The target is a bacterial HTH marR-type domain-containing protein.

Target sequence: MPTQEPIGLLVAVVRRRIKQAVSTMVREHDLSPQQFWTLVAIAKHEGVSLRELAELQRMDQPTACRVVAALARRRLVHSGADPADRRRSRLVLTPSGRSLAERLAPIAAAVRSAVEAGLTPSERTAVVAGLRKVIANLENSQVGSAKGSPLPGIDNR

Starting nanobody, numbered sequentially along the chain: QVQLVESGGGLVQAGGSLRLSCAASGSISSFRYMGWYRQAPGKERELVAAIFKTLGMTYYADSVKGRFTISRDNAKNTVYLQMNSLKPEDTAVYYCAADKRGSPYFYWGQGTQVTVSS

Modelled complex:
Amino acid sequence: MPTQEPIGLLVAVVRRRIKQAVSTMVREHDLSPQQFWTLVAIAKHEGVSLRELAELQRMDQPTACRVVAALARRRLVHSGADPADRRRSRLVLTPSGRSLAERLAPIAAAVRSAVEAGLTPSERTAVVAGLRKVIANLENSQVGSAKGSPLPGIDNR
Amino acid sequence: QVQLVESGGGLVQAGGSLRLSCAASGSISSFRYMGWYRQAPGKERELVAAIFKTLGMTYYADSVKGRFTISRDNAKNTVYLQMNSLKPEDTAVYYCAADKRGSPYFYWGQGTQVTVSS
Repeated sequence: MPTQEPIGLLVAVVRRRIKQAVSTMVREHDLSPQQFWTLVAIAKHEGVSLRELAELQRMDQPTACRVVAALARRRLVHSGADPADRRRSRLVLTPSGRSLAERLAPIAAAVRSAVEAGLTPSERTAVVAGLRKVIANLENSQVGSAKGSPLPGIDNR
Repeated sequence: QVQLVESGGGLVQAGGSLRLSCAASGSISSFRYMGWYRQAPGKERELVAAIFKTLGMTYYADSVKGRFTISRDNAKNTVYLQMNSLKPEDTAVYYCAADKRGSPYFYWGQGTQVTVSS
């Protein structure tokens, strides 16, 4: 009978391996992996607010702000007024940001393809659905947590 | 300064094969990756396949997986796209593209027409 590995260990390994691959591929563009994925996300969802971007990336808003500020300092992204509501700002690519995102798109596509290699459409759907449930469980459990315990076997060393 | 020249396009029956070539005027070892895009009339240009310097990693669009193979020959400064089991929907102008280290520009060839008749 096959040994069932803990889901938390598998997630940590997957996260680490994706980060390693991205880091290797984008180092020559002077981007961190986080800056890379954020720029790609803005390119895919032009017009999102900082809050919406943080939600899409499942990152806290201070981190999203810091990453977007770094991209803005490089003149890759800027905030524009929302045409439908001038009190809201929307993230858009500058011409330089759009050019760089175009050059990065093959890298993003390659990483995504490598992650999903060998998965059938039904397996992909099941993995996504399962991971969404796990995320929801952890978010719901944070109600009682002034400090959460790390999952066993997850170590960033 | 860098020139990319595509060749190998043409008219072919459905189910047939073509091999596209992209010759670079300089060493392709300086490119982070090279790839093939295609653009059908009235449609946006789409990435079809790419080959990366890093670990020889490759990418294929879902529509061509299992049918197309990208490869490179560093000695000839050339990247190839072997296209098998061609379908009418593969009809497009195919462009070679490259991302060179130290350049802010994506380099493009002039394109080569591939037409697949049913």

All structures and binding outcomes here are computer predictions, not measurements.

## Variant 1: F52Y

The binder's F52, in CDR2, packs against target residues M25, P106, I107 and A110. With F52Y, predicted binding is far weaker than the parent's, the parent being the best design so far. No reliable bound structure emerges. Tyrosine adds only a hydroxyl, which this nonpolar patch probably has no way to satisfy.

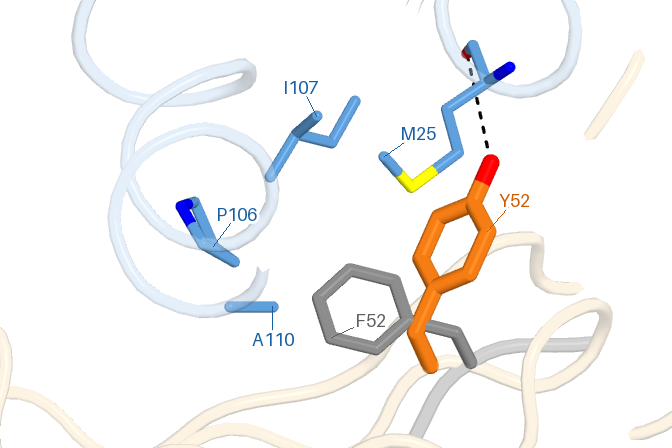
F52Y beside target M25, P106, I107 and A110, with the old side chain gray, the new one orange and target residues blue. Only one of the repeated predictions is pictured each time, with dashes for its possible hydrogen bonds; the text follows the consensus of the predictions, so the two can differ.

## Variant 2: F106Y

In CDR3, the binder's F106 rests on target E102 and R103. The predicted interaction suffers with F106Y, and the complex cannot be modelled with confidence. Despite the charged neighbors, the hydroxyl may be too bulky or too costly to strip of water.

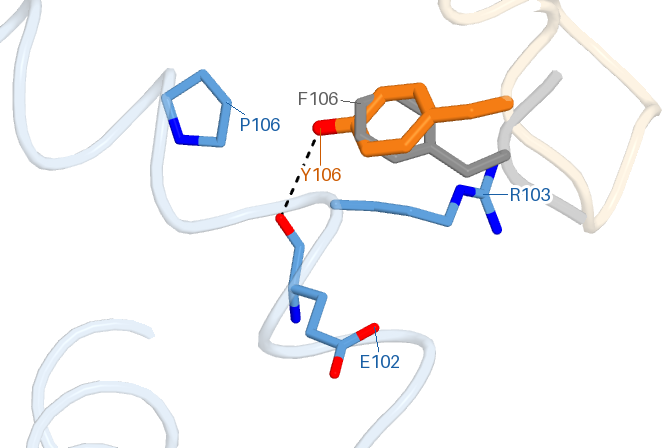
F106Y with target E102, R103 and P106.

## Variant 3: P104T

The binder's P104, also in CDR3, hydrogen-bonds through its backbone to target R103. Predicted binding improves after P104T, and this variant becomes the parent. T104 keeps that bond and adds a backbone bond to target S99. Removing proline's ring may let the loop settle differently.

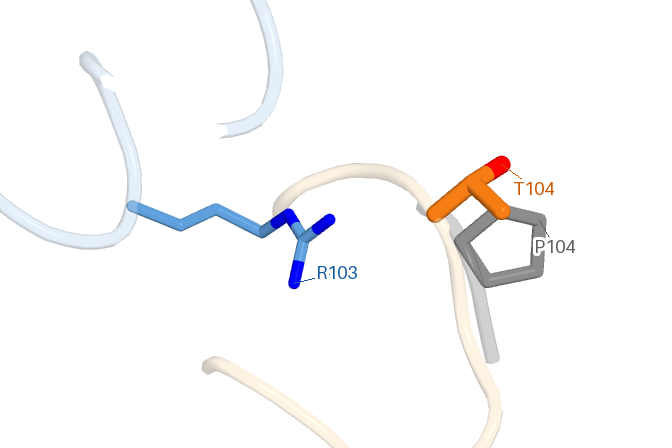
P104T with target R103.

## Variant 4: Y105G

Next along the loop, the binder's Y105 only grazes target S99 and R103. Y105G leaves modelled engagement comparable to the parent's, and is not kept. Glycine is just as peripheral, though the binder's T104 loses its backbone bond to target R103. Neither that bond nor the tyrosine ring seems essential.

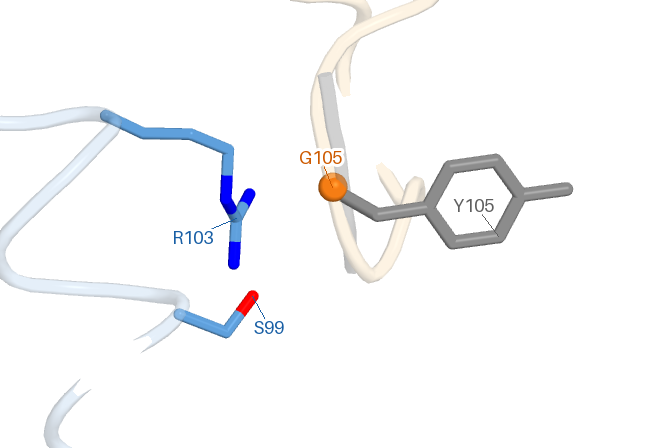
Y105G with target S99 and R103.

## Variant 5: F106L

In the current parent, the binder's F106 touches target E102, R103 and P106. The binder bearing F106L is predicted to stick better, and becomes the parent. Leucine stays against target E102 and R103 but gives up P106. A smaller nonpolar group may fit better along the carbon stems of those charged side chains.

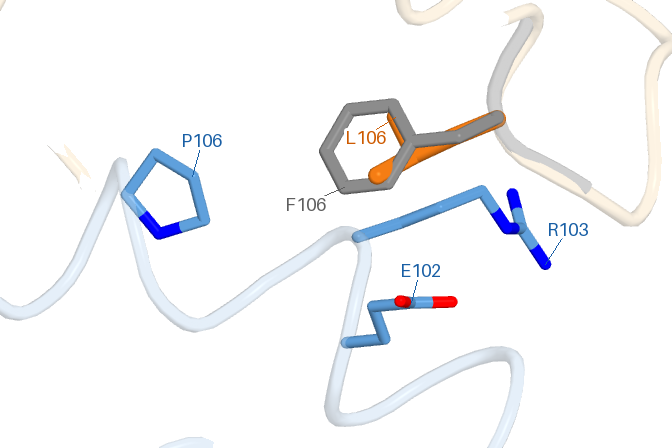
F106L with target E102, R103 and P106.

## Variant 6: R101K

The binder's R101, in CDR3, lies against target E28 and forms a salt bridge with it. For R101K, predicted binding is about unchanged, so arginine stays. Lysine preserves the packing and the positive charge but loses the bridge, suggesting that this particular pairing is dispensable.

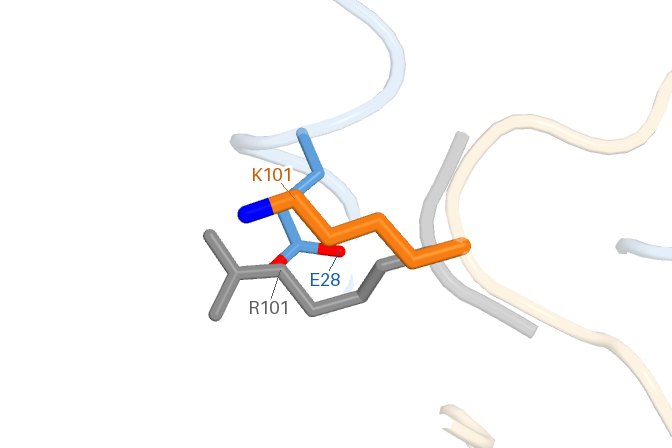
R101K with target E28.

## Variant 7: F52W

F52W puts a larger ring system where the binder's phenylalanine meets target M25, P106, I107 and A110. The interaction is predicted to suffer. Tryptophan reaches the same residues, but the binder's nearby T54 loses contact with target M25. The extra bulk probably nudges CDR2 out of place.

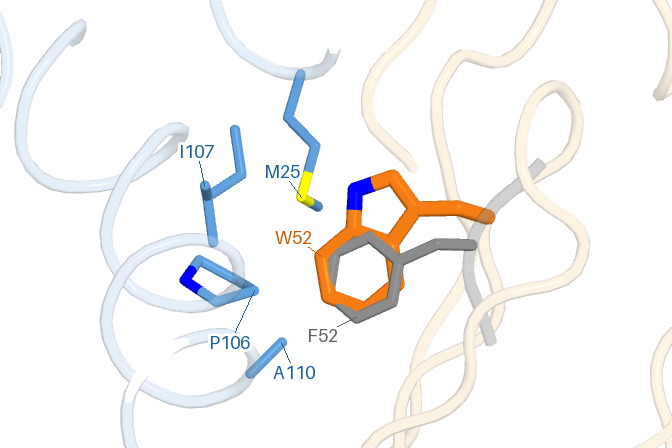
F52W with target M25, P106, I107 and A110.

## Variant 8: T104P

The binder's T104 makes backbone hydrogen bonds to target S99 and R103, and T104P restores the original proline. Computed binding is about the same afterward, so the parent keeps threonine. Proline now makes the same bonds. With L106 present, threonine appears unnecessary for them, a reminder that a replacement's value can depend on its neighbors.

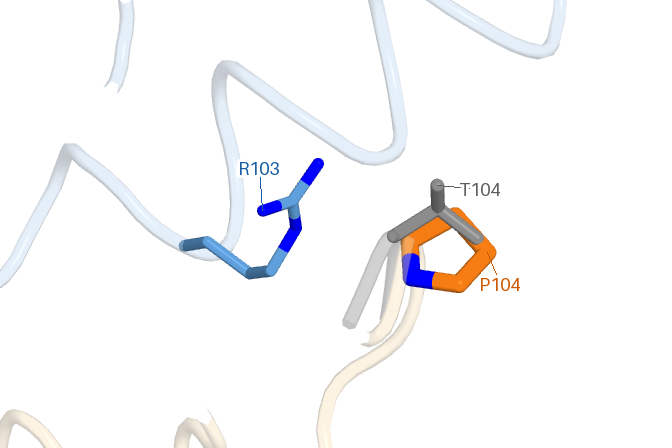
T104P with target R103.

## Variant 9: F52Q

F52Q offers a flexible, polar side chain to the patch of target M25, P106, I107 and A110 that the binder's F52 covers. Predicted engagement falls far below the parent's, with no dependable placement on the target. Together with tyrosine and tryptophan, this suggests a site that needs a fully nonpolar group of about phenylalanine's size.

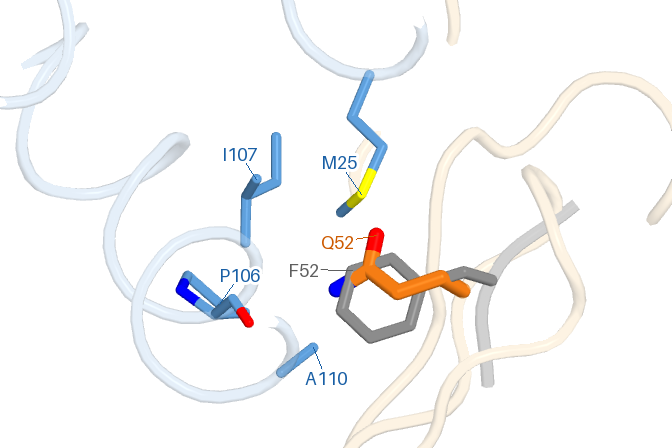
F52Q with target M25, P106, I107 and A110.

## Variant 10: Y59Q

The binder's Y59, in CDR2, lies across target A109, A110 and S113. The binder bearing Y59Q is expected to stick far worse than the parent, and its bound position is uncertain. These small target residues probably present a shallow stretch of helix that a flat ring covers better than glutamine can.

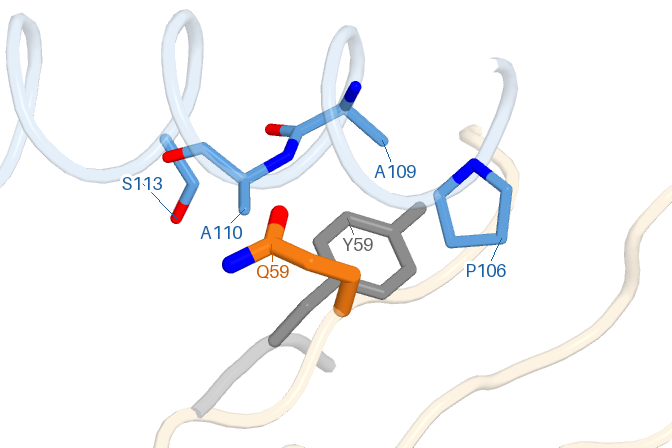
Y59Q with target P106, A109, A110 and S113.

## Variant 11: D99L

The binder's D99, in CDR3, forms a salt bridge with target R103 in the starting design, and simply packs against it in the current parent. With D99L, predicted binding is much weaker. Leucine still touches R103, but the surroundings shift. The binder's R101 loses its packing and salt bridge with target E28, while its G102 gains a backbone bond to E28. Its R32 also moves away from the like-charged target R103. Aspartate may be balancing these clustered arginines and holding the loop in shape.

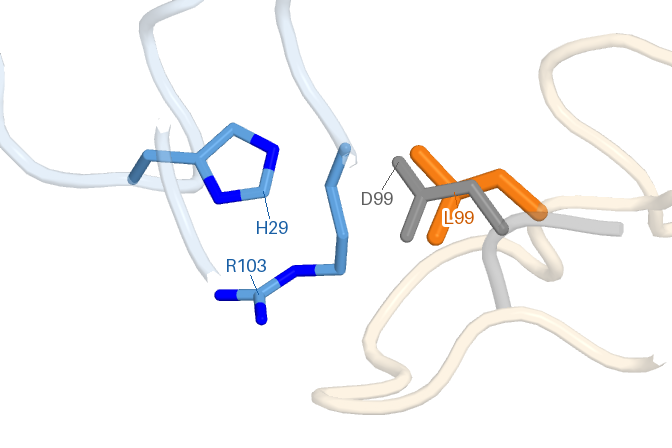
D99L with target H29 and R103.

## Variant 12: Y59K

Y59K places a long, charged side chain where the binder's tyrosine covers target A109, A110 and S113. The predicted interaction suffers badly, and no convincing complex forms. Lysine finds no acidic partner among those residues and, like glutamine, lacks the ring that likely matters here.

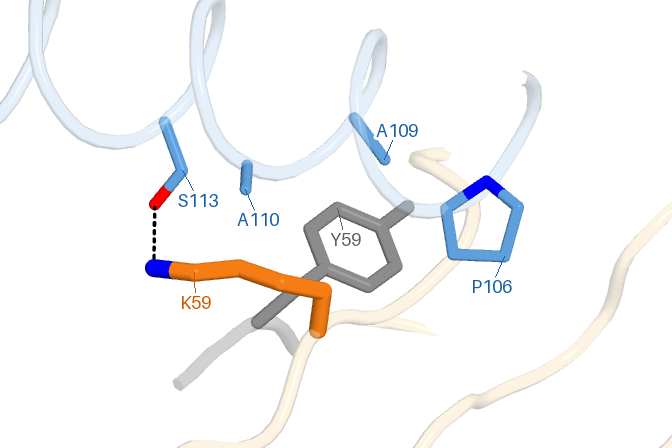
Y59K with target P106, A109, A110 and S113.

## Variant 13: L106Y

The binder's L106 sits against target E102 and R103. After L106Y, modelled binding drops steeply and the binder has no well-defined position. Tyrosine has now fared poorly against both phenylalanine and leucine, supporting a preference for something compact and nonpolar.

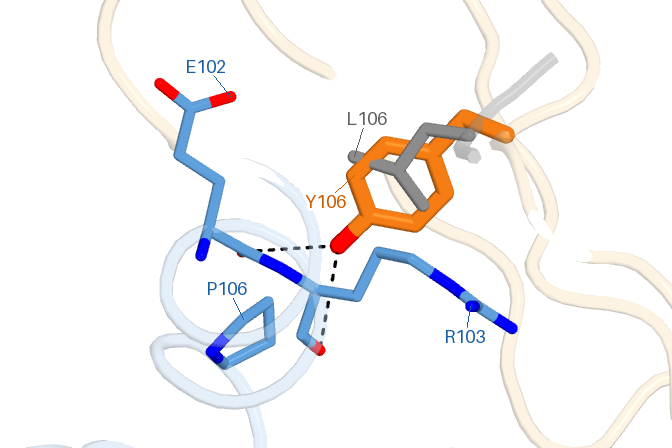
L106Y with target E102, R103 and P106.

## Variant 14: Y105E

Y105E introduces a negative charge where the binder's Y105 brushes target S99 and R103. Predicted engagement is comparable to the parent's, and the replacement is not kept. Glutamate makes only glancing contact too, with no salt bridge to R103. As with glycine, the side chain seems too marginal to matter.

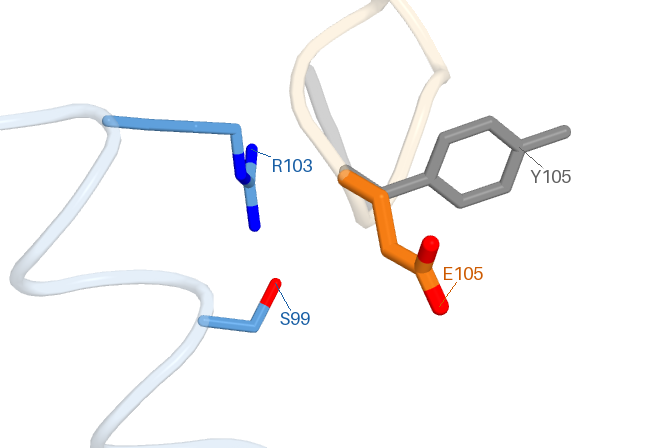
Y105E with target S99 and R103.

## Variant 15: T54I

In CDR2, the binder's T54 packs against target T24 and M25. The binder bearing T54I is predicted to stick about as well as the parent, so threonine remains. Isoleucine touches the same residues, and extra hydrophobicity alone apparently buys little here.

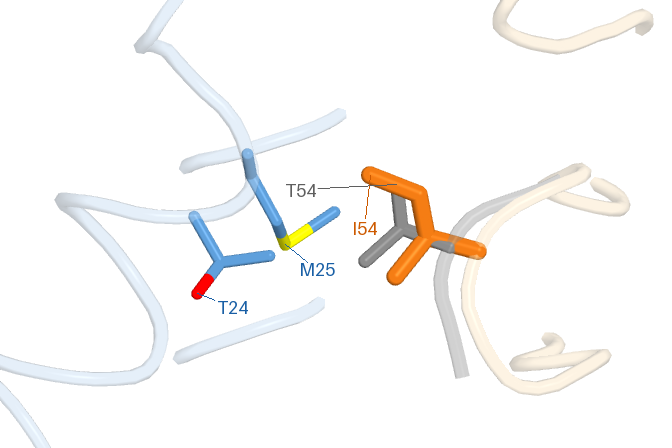
T54I with target T24 and M25.

## Variant 16: D99S

D99S puts a small, polar, uncharged residue where the binder's aspartate touches target R103. Predicted binding is far weaker, and no trustworthy complex results. Neither serine nor leucine can stand in for aspartate, which points to the negative charge as the likely requirement.

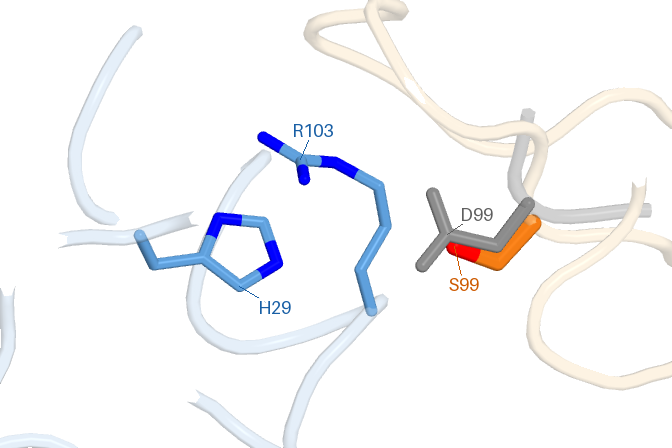
D99S with target H29 and R103.

## Variant 17: T54K

T54K lengthens the binder side chain that touches target T24 and M25, and gives it a positive charge. The predicted interaction benefits, and this variant becomes the parent. Lysine gives up M25 but packs on T24 and hydrogen-bonds to its backbone, while the binder's L55 gains contact with target A21. The gain plausibly comes from that bond and the added packing, since isoleucine brings neither.

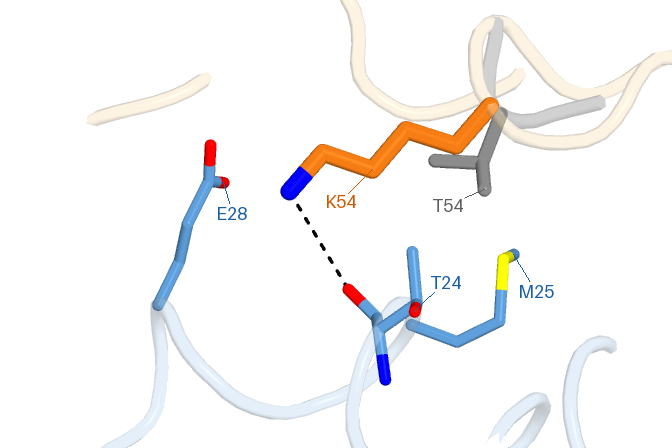
T54K with target T24, M25 and E28.

## What this target wants

The best design carries T54K/P104T/F106L. Its predicted binding is far better than the starting nanobody's, and its interface is modelled with confidence.

Final sequence: QVQLVESGGGLVQAGGSLRLSCAASGSISSFRYMGWYRQAPGKERELVAAIFKKLGMTYYADSVKGRFTISRDNAKNTVYLQMNSLKPEDTAVYYCAADKRGSTYLYWGQGTQVTVSS

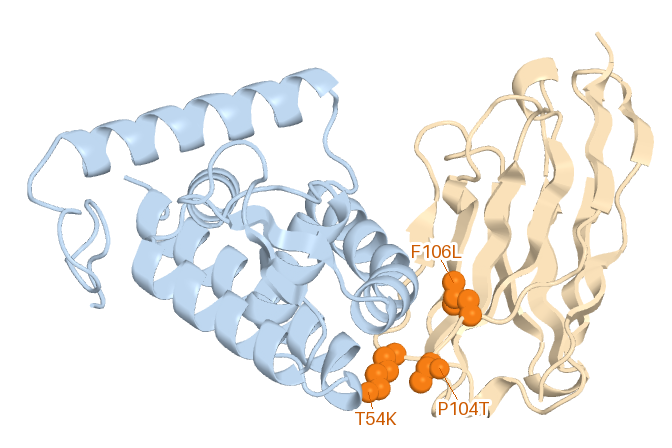
The final complex, with the target pale blue, the binder pale orange and side chains that differ from the start as orange spheres.

On the target's helices, the predictions favor phenylalanine at binder position 52, over target M25, P106, I107 and A110, and tyrosine at binder position 59, over target A109, A110 and S113. Near target R103, they favor a negatively charged aspartate at binder position 99 and a compact, nonpolar leucine at 106. At binder position 54, they favor lysine, which can hydrogen-bond to the backbone of target T24.

Other binder positions look more forgiving. Position 101 accepts arginine or lysine, 105 tolerates glycine or glutamate, and 104, which bonds through its backbone, takes threonine or proline once L106 is present.

The predictions argue against adding polarity or bulk at binder position 52, trading the ring at 59 for a flexible polar chain, removing the charge at 99, or placing tyrosine at 106.